# Designing a minibinder for a Veillonella DUF4178 protein

The target is a DUF4178 domain-containing protein from Veillonella.

Target sequence: MKFNYGDTLRIRNELYTILGKIRYIDTHRRIWYKYKLVKHKNNAEFWISWNEKRDVYQFTKLCGKVIPSDMNVVHRSYQMAIGTRGDIDIDIGAFSRYEEYEDDKGTHILTIEKRVHTTEYSKGVYVDKKYVLLESNAEITKPILDKMDTVKKVRFIGPIIWFLANFFKNK

Starting binder sequence: GKLTIPQLKTRLATLNKGMAITDKKLDAVNRKIDALEAAGGDDPKNKKKIAEDKAIVAKLEPILDSRYKMRVITDAELQAQQ

All structures and outcomes here are predictions from a structural model, plausible but untested by experiment.

## Around the target's Tyr78 and Phe95

Leu64, on helix 2 of the binder, rests against the target's Tyr78 and Phe95. What does L64A do to the starting design, which serves as the first template?

Prediction: The effect is strongly negative, and the model can no longer place the binder reliably. Alanine is probably too small to fill the space beside these aromatic rings.

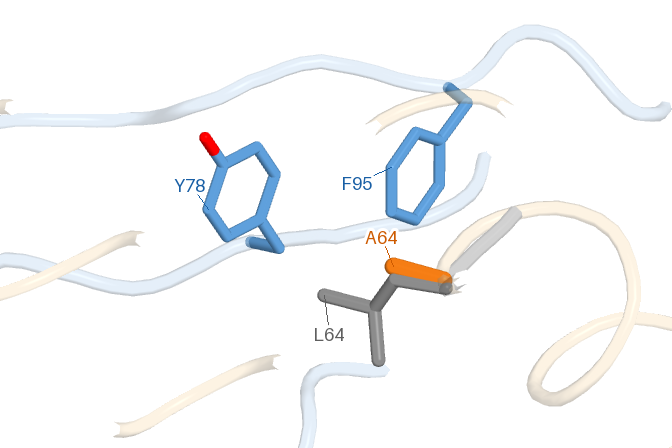
L64A beside the target's Tyr78 and Phe95, with the old side chain in gray, the new one in orange and target residues in blue. In every panel, a dashed line is a polar contact in that particular model; the description keeps to bonds found in a majority of the models.

The binder's Glu61, also on helix 2, lies against the target's Tyr78 and hydrogen-bonds to it. How does E61D compare?

Prediction: This variant is expected to be a much weaker binder, with no dependable binding position. Aspartate keeps the charge but is one methylene shorter, so it may fall short of the tyrosine.

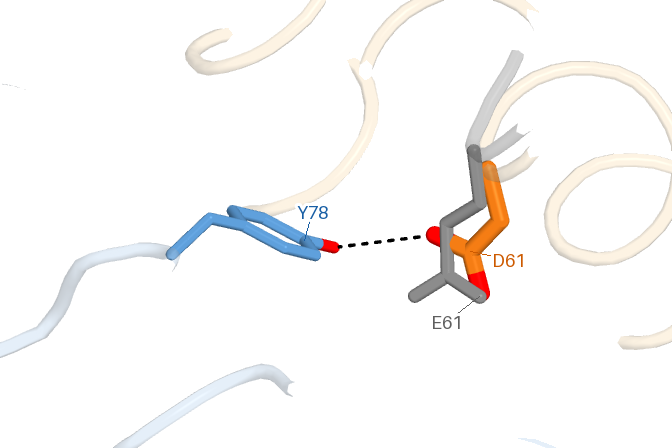
E61D next to the target's Tyr78.

Further along helix 2, Lys69 touches the target's Met80 and donates a hydrogen bond to the backbone of its Gly93. What follows from K69R?

Prediction: The change is highly deleterious and leaves the arrangement of the complex uncertain. Arginine's broad, flat tip may fit poorly here, though there are no reliable contacts to confirm this.

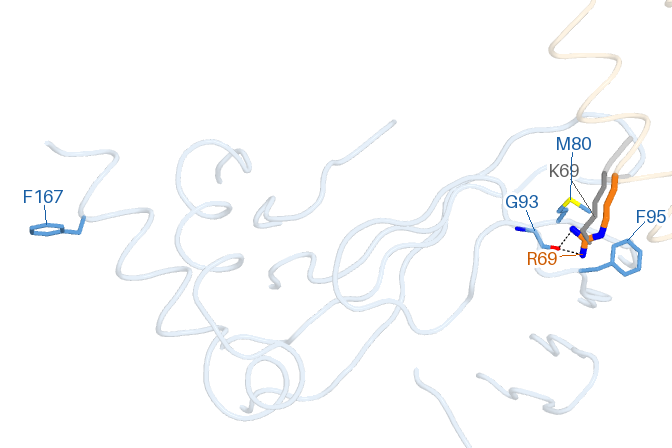
K69R with the target's Met80, Gly93, Phe95 and Phe167.

On the binder's helix 1, Leu26 leans on the target's Tyr78. What is the effect of L26D?

Prediction: The variant is far inferior by the score, and no convincing complex emerges. A short, charged side chain probably makes a poor cover for an aromatic ring, and is costly to shield from water.

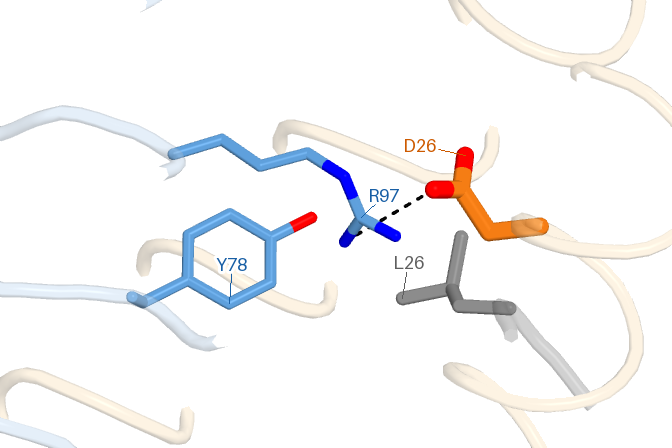
L26D near the target's Tyr78 and Arg97.

What if the same leucine against the target's Tyr78 becomes methionine, in L26M?

Prediction: The effect is again strongly negative, and the binder's placement is doubtful. Methionine is nonpolar too, which suggests that the site depends on leucine's compact, branched shape as well as its greasiness.

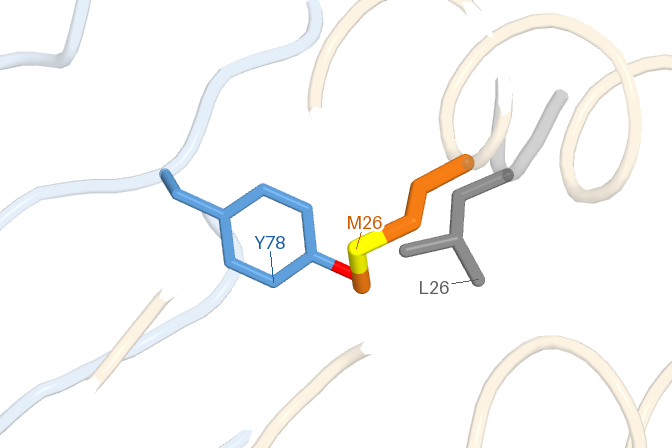
L26M beside the target's Tyr78.

Asp65, on the binder's helix 2, contacts the target's Phe95. How does D65E fare?

Prediction: The change is beneficial, and this variant becomes the template. Glu65 still touches Phe95, and its extra methylene may offer the ring more nonpolar surface while holding the charge further away. The binder's Lys69 loses its hydrogen bond to the target's Gly93, so that bond appears dispensable.

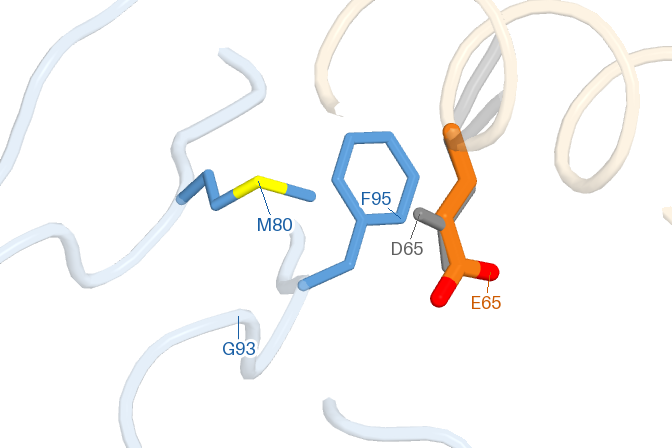
D65E with the target's Met80, Gly93 and Phe95.

## The target's Thr27 loop and nearby arginines

On helix 1, the binder's Leu12 grazes the target's Arg29, Asp23 hydrogen-bonds to the target's Thr27, and Asn30 to its Tyr78 and Arg97. On helix 2, Arg71 bonds to the backbone of the target's Asp26 and Thr27 while lying against the like-charged Arg29. What comes of L12D+D23V+N30E+R71Q?

Prediction: A much weaker binder is expected, and it shifts on the target. Asp12 forms a salt bridge with the target's Arg29 and Glu30 with its Lys114, but Glu30 also comes close to the target's negative Glu99. The hydrogen bonds of binder positions 23, 30 and 71 disappear. Those losses may outweigh the new charge pairs, although no single change can be blamed.

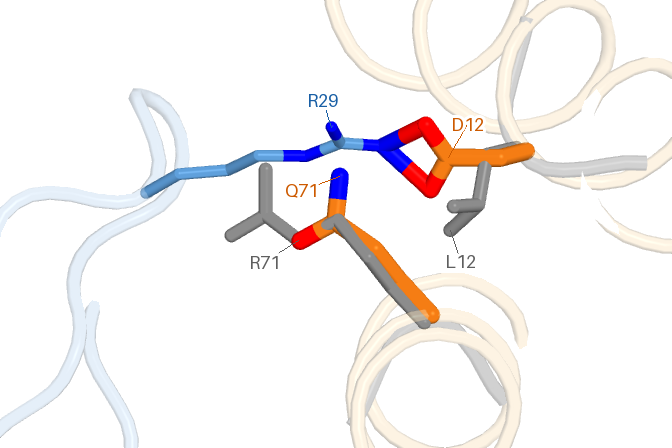
R71Q and L12D around the target's Arg29.

The binder's Asp23 both touches and hydrogen-bonds to the target's Thr27. What does D23K do on its own?

Prediction: The effect is large and negative. Lys23 reaches instead to the target's Tyr78 and the backbone of its Arg76. Meanwhile the binder's Asn30 loses its bond to Tyr78, and its Asp34 loses a salt bridge with Arg76. In this setting, the lysine's new contacts apparently fail to repay what is disturbed.

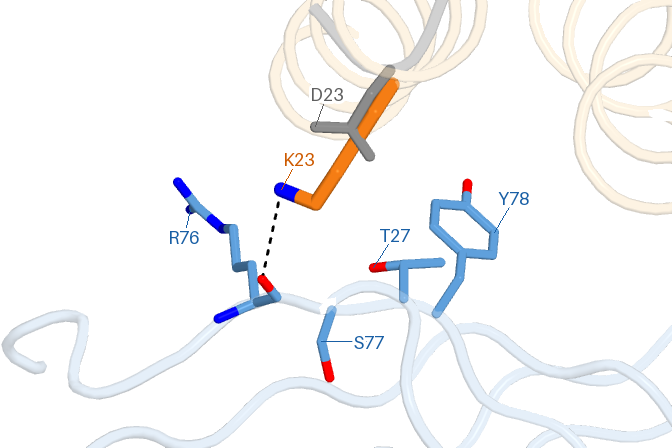
D23K among the target's Thr27, Arg76, Ser77 and Tyr78.

Tyr68, on the binder's helix 2, touches the target's Asp26, Thr27, Tyr78, Gln79, Met80 and Phe95, with hydrogen bonds to Thr27 and the Tyr78 backbone. What happens with Y68L?

Prediction: This variant is superior by the score and takes over as the template. Leu68 makes no hydrogen bonds, but nestles against the target's Ile25, Gln79, Met80 and Phe95. Nearby, the binder's Asp23 gains a bond to the target's His28, Leu64 reaches the target's Thr27 and Asn16 meets its Arg29, while Arg71 gives up its backbone bonds. A smaller nonpolar side chain may let the helices settle more comfortably, despite the lost polar contacts.

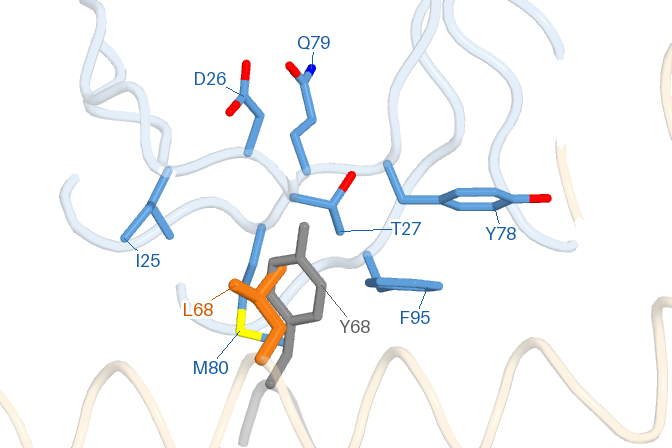
Y68L surrounded by the target's Ile25, Asp26, Thr27, Tyr78, Gln79, Met80 and Phe95.

On helix 1, the binder's Asn16 now rests on the target's Arg29, and its Arg31 sits near the target's equally positive Arg76. What is the result of N16D+R31Q?

Prediction: The effect is positive, and both changes enter the template. Asp16 forms a salt bridge with Arg29, while Gln31 lies against Arg76 and hydrogen-bonds to it. Adding an attraction and removing a repulsion both plausibly suit these arginines, but their shares of the gain cannot be separated.

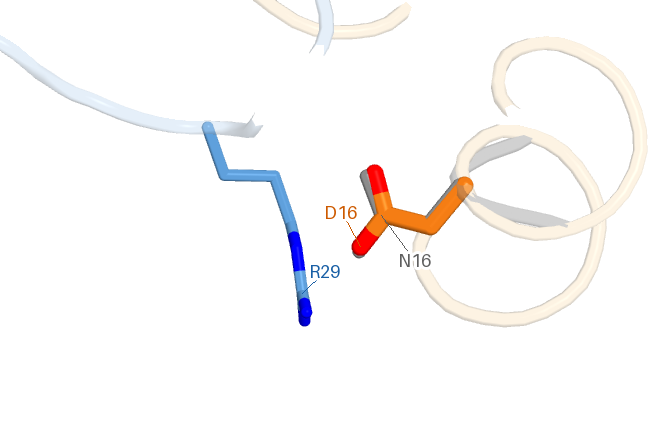
N16D beside the target's Arg29.

## The polar rim and the patch at the target's Met80

The binder's Leu3, in a loop, and Ala76, on helix 2, make no lasting contact with the target. Its Asp23 hydrogen-bonds to the target's Thr27 and His28, and its Asp34, on helix 1, lies near the target's like-charged Glu99. How does L3I+D23S+D34Q+A76D perform?

Prediction: The combination is strongly deleterious, and the binder adopts a different position. Ser23 now meets the target's Ile82 and Gln34 bonds to its Asn4. The binder's Asp76 just brushes the target's Tyr78, and Ile3 stays out of contact. Losing the hold on Thr27 and His28 may contribute, but the changes are not tested separately.

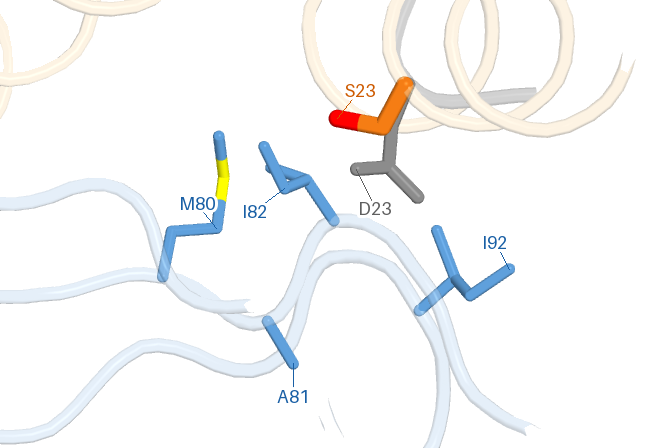
D23S with the target's Met80, Ala81, Ile82 and Ile92.

The binder's Asp16 and Asp27 form salt bridges with the target's Arg29 and Arg97, respectively. Its Glu61 bonds to the target's Tyr78, and its Glu65 touches the target's Phe95. What does D16N+D27S+E61H+E65S bring?

Prediction: This variant is expected to bind far more weakly. His61 keeps the bond to Tyr78 and also reaches Phe95, which Ser65 still touches. However, Asn16 and Ser27 hardly meet their arginines, and the binder's Gln31 parts from the target's Arg76. Removing so much negative charge opposite an arginine-rich surface is a likely cause, even though the binder's Asp75 gains a salt bridge with Arg29.

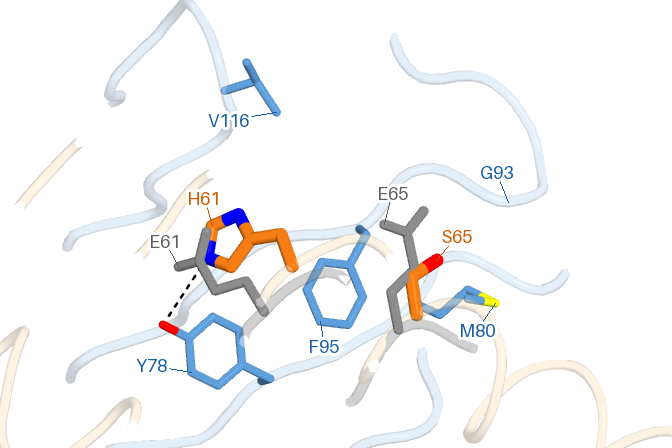
E61H and E65S near the target's Tyr78, Met80, Gly93, Phe95 and Val116.

In the current template, the binder's Asp23 bonds to the target's His28 as well as its Thr27. What does D23K do here?

Prediction: By the score, it is far inferior to the template. Lys23 touches His28 and bonds to the backbone of the target's Arg76, but the aspartate's hydrogen bonds are gone. The binder's Gln31 also loses its bond to Arg76, and Leu68 leaves the target's Ile25. The exchange again seems to cost more than it returns.

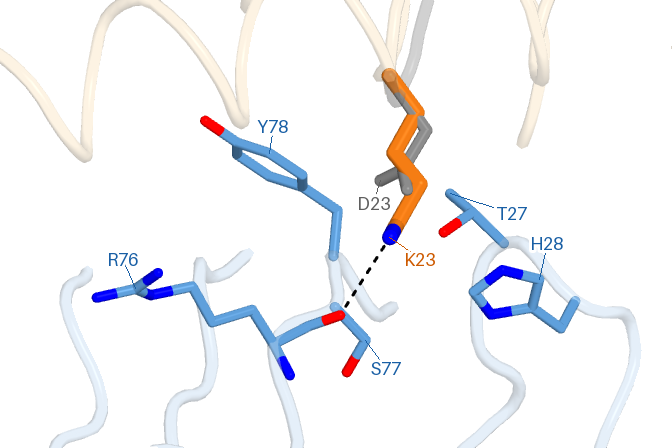
D23K with the target's Thr27, His28, Arg76, Ser77 and Tyr78.

The binder's Leu68 sits against the target's Ile25, Gln79, Met80 and Phe95. How does L68V compare?

Prediction: The change is roughly neutral, and the template keeps leucine. Val68 retains only Met80 and Phe95, while the binder's Asp34 gains a salt bridge with the target's Lys114. Covering those nonpolar residues may be the main job of position 68.

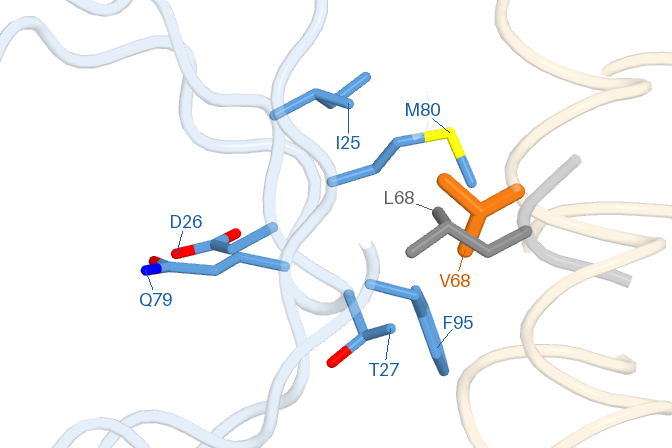
L68V among the target's Ile25, Asp26, Thr27, Gln79, Met80 and Phe95.

## Between the target's Thr27 and Tyr78

The binder's terminal Gly1 skims the target's Phe168 and Lys171, and its Ile73, on helix 2, touches the target's Leu164 and Phe168. Its Asp23 bonds to the target's Thr27 and His28, and its Glu61 to the target's Tyr78. What is the effect of G1M+D23L+E61I+I73V?

Prediction: It is strongly negative, and the model finds no trustworthy way to seat the binder. Leucine and isoleucine side chains cannot make the hydrogen bonds of the acids they replace. That is a plausible cause, although the other changes may contribute.

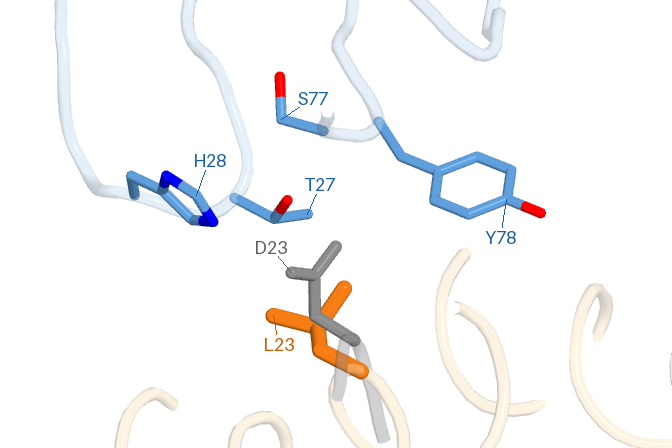
D23L near the target's Thr27, His28, Ser77 and Tyr78.

What if the binder's Asp23, bonded to the target's Thr27 and His28, takes a polar ring in D23H?

Prediction: The change is highly deleterious. His23 keeps a bond to Thr27 and touches the target's His28, Ser77 and Tyr78. Although the binder's Asn30 gains a bond to the target's Arg97, its Asp27 loses the salt bridge there, and its Gln31 leaves the target's Arg76. The bulkier ring may unsettle the pairings further along helix 1.

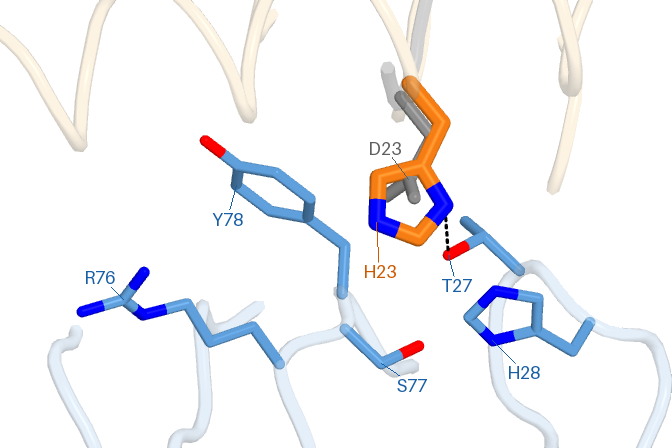
D23H among the target's Thr27, His28, Arg76, Ser77 and Tyr78.

The binder's Asp16 and Arg71 both contact the target's Arg29, and its Asp23 bonds to the target's Thr27 and His28. Its Asn30 bonds to the target's Tyr78 and touches Arg97. What comes of D16N+D23K+N30D+R71W?

Prediction: This variant is expected to be a stronger binder, and it becomes the template. Asn16 hydrogen-bonds to Arg29, and Trp71 lies against the target's Ile25 and Arg29. Lys23 touches Tyr78 and bonds to the backbone of the target's Arg76. Asp30 touches Arg76 and, along with the binder's Glu61, forms a salt bridge with Arg97, while the binder's Asp27 and Gln31 lose their arginine partners.

Since D23K alone is deleterious, its companions probably either accommodate it or outweigh its cost. Asp30 may offset the added positive charge, and Trp71 offers Arg29 an aromatic face in place of a like charge. None of them can be credited individually.

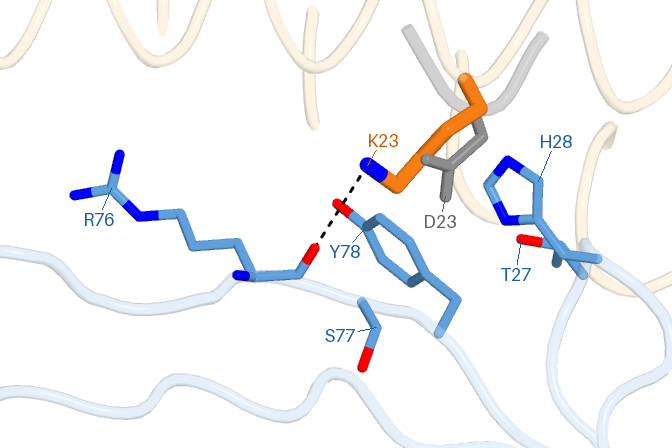
D23K with the target's Thr27, His28, Arg76, Ser77 and Tyr78.

The binder's Leu26 still leans on the target's Tyr78. What does L26K do?

Prediction: The effect is large and negative. Lys26 keeps the contact with Tyr78 but brings a positive charge close to the target's Arg97. The binder's Lys23 swings from Tyr78 and the target's Arg76 toward its His28, and the binder's Asp30 no longer touches Arg76. Repulsion probably adds to the cost of losing leucine's shape.

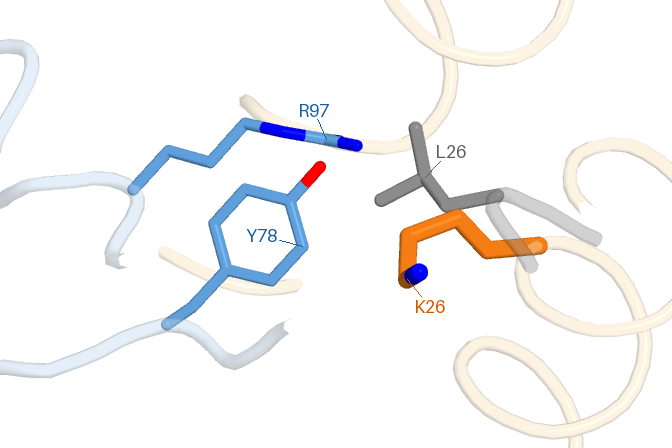
L26K beside the target's Tyr78 and Arg97.

## The whole interface

The best design is the template produced by D16N+D23K+N30D+R71W. Position 16 is back to its original asparagine, so the net difference from the start is D23K+N30D+R31Q+D65E+Y68L+R71W. It is predicted to be a much stronger binder than the starting design, and its interface is modelled with confidence.

Final binder sequence: GKLTIPQLKTRLATLNKGMAITKKKLDAVDQKIDALEAAGGDDPKNKKKIAEDKAIVAKLEPILESRLKMWVITDAELQAQQ

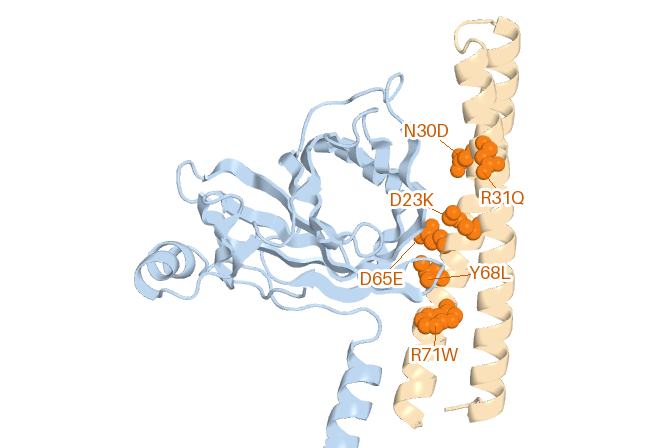
The final complex, with the target in pale blue, the binder in pale orange and the side chains that differ from the start as orange spheres.

The predictions favor close nonpolar packing on the target's Tyr78, Met80 and Phe95. Binder positions 26 and 64 do best with leucine, position 68 prefers leucine or valine to tyrosine, and position 69 prefers lysine to arginine. Glutamate beats aspartate at both 61, which bonds to Tyr78, and 65, which touches Phe95.

Around that core, the predictions favor acidic or neutral partners for the target's arginines. The binder's Asp30 and Glu61 pair with Arg97, its Asp34 pairs with Arg76, and its Asn16 and Trp71 meet Arg29. Glutamine replaces a like charge at binder position 31, although support for positions 16, 30, 31 and 71 comes only from combined changes. Position 23 depends on context: aspartate beats lysine and histidine in single swaps, and lysine is favored only in the company of Asn16, Asp30 and Trp71.

The predictions argue against shortening the binder's Leu64 or Glu61, replacing its Leu26 even with methionine, stripping several of its acidic residues at once, and placing a positive charge next to the target's Arg97.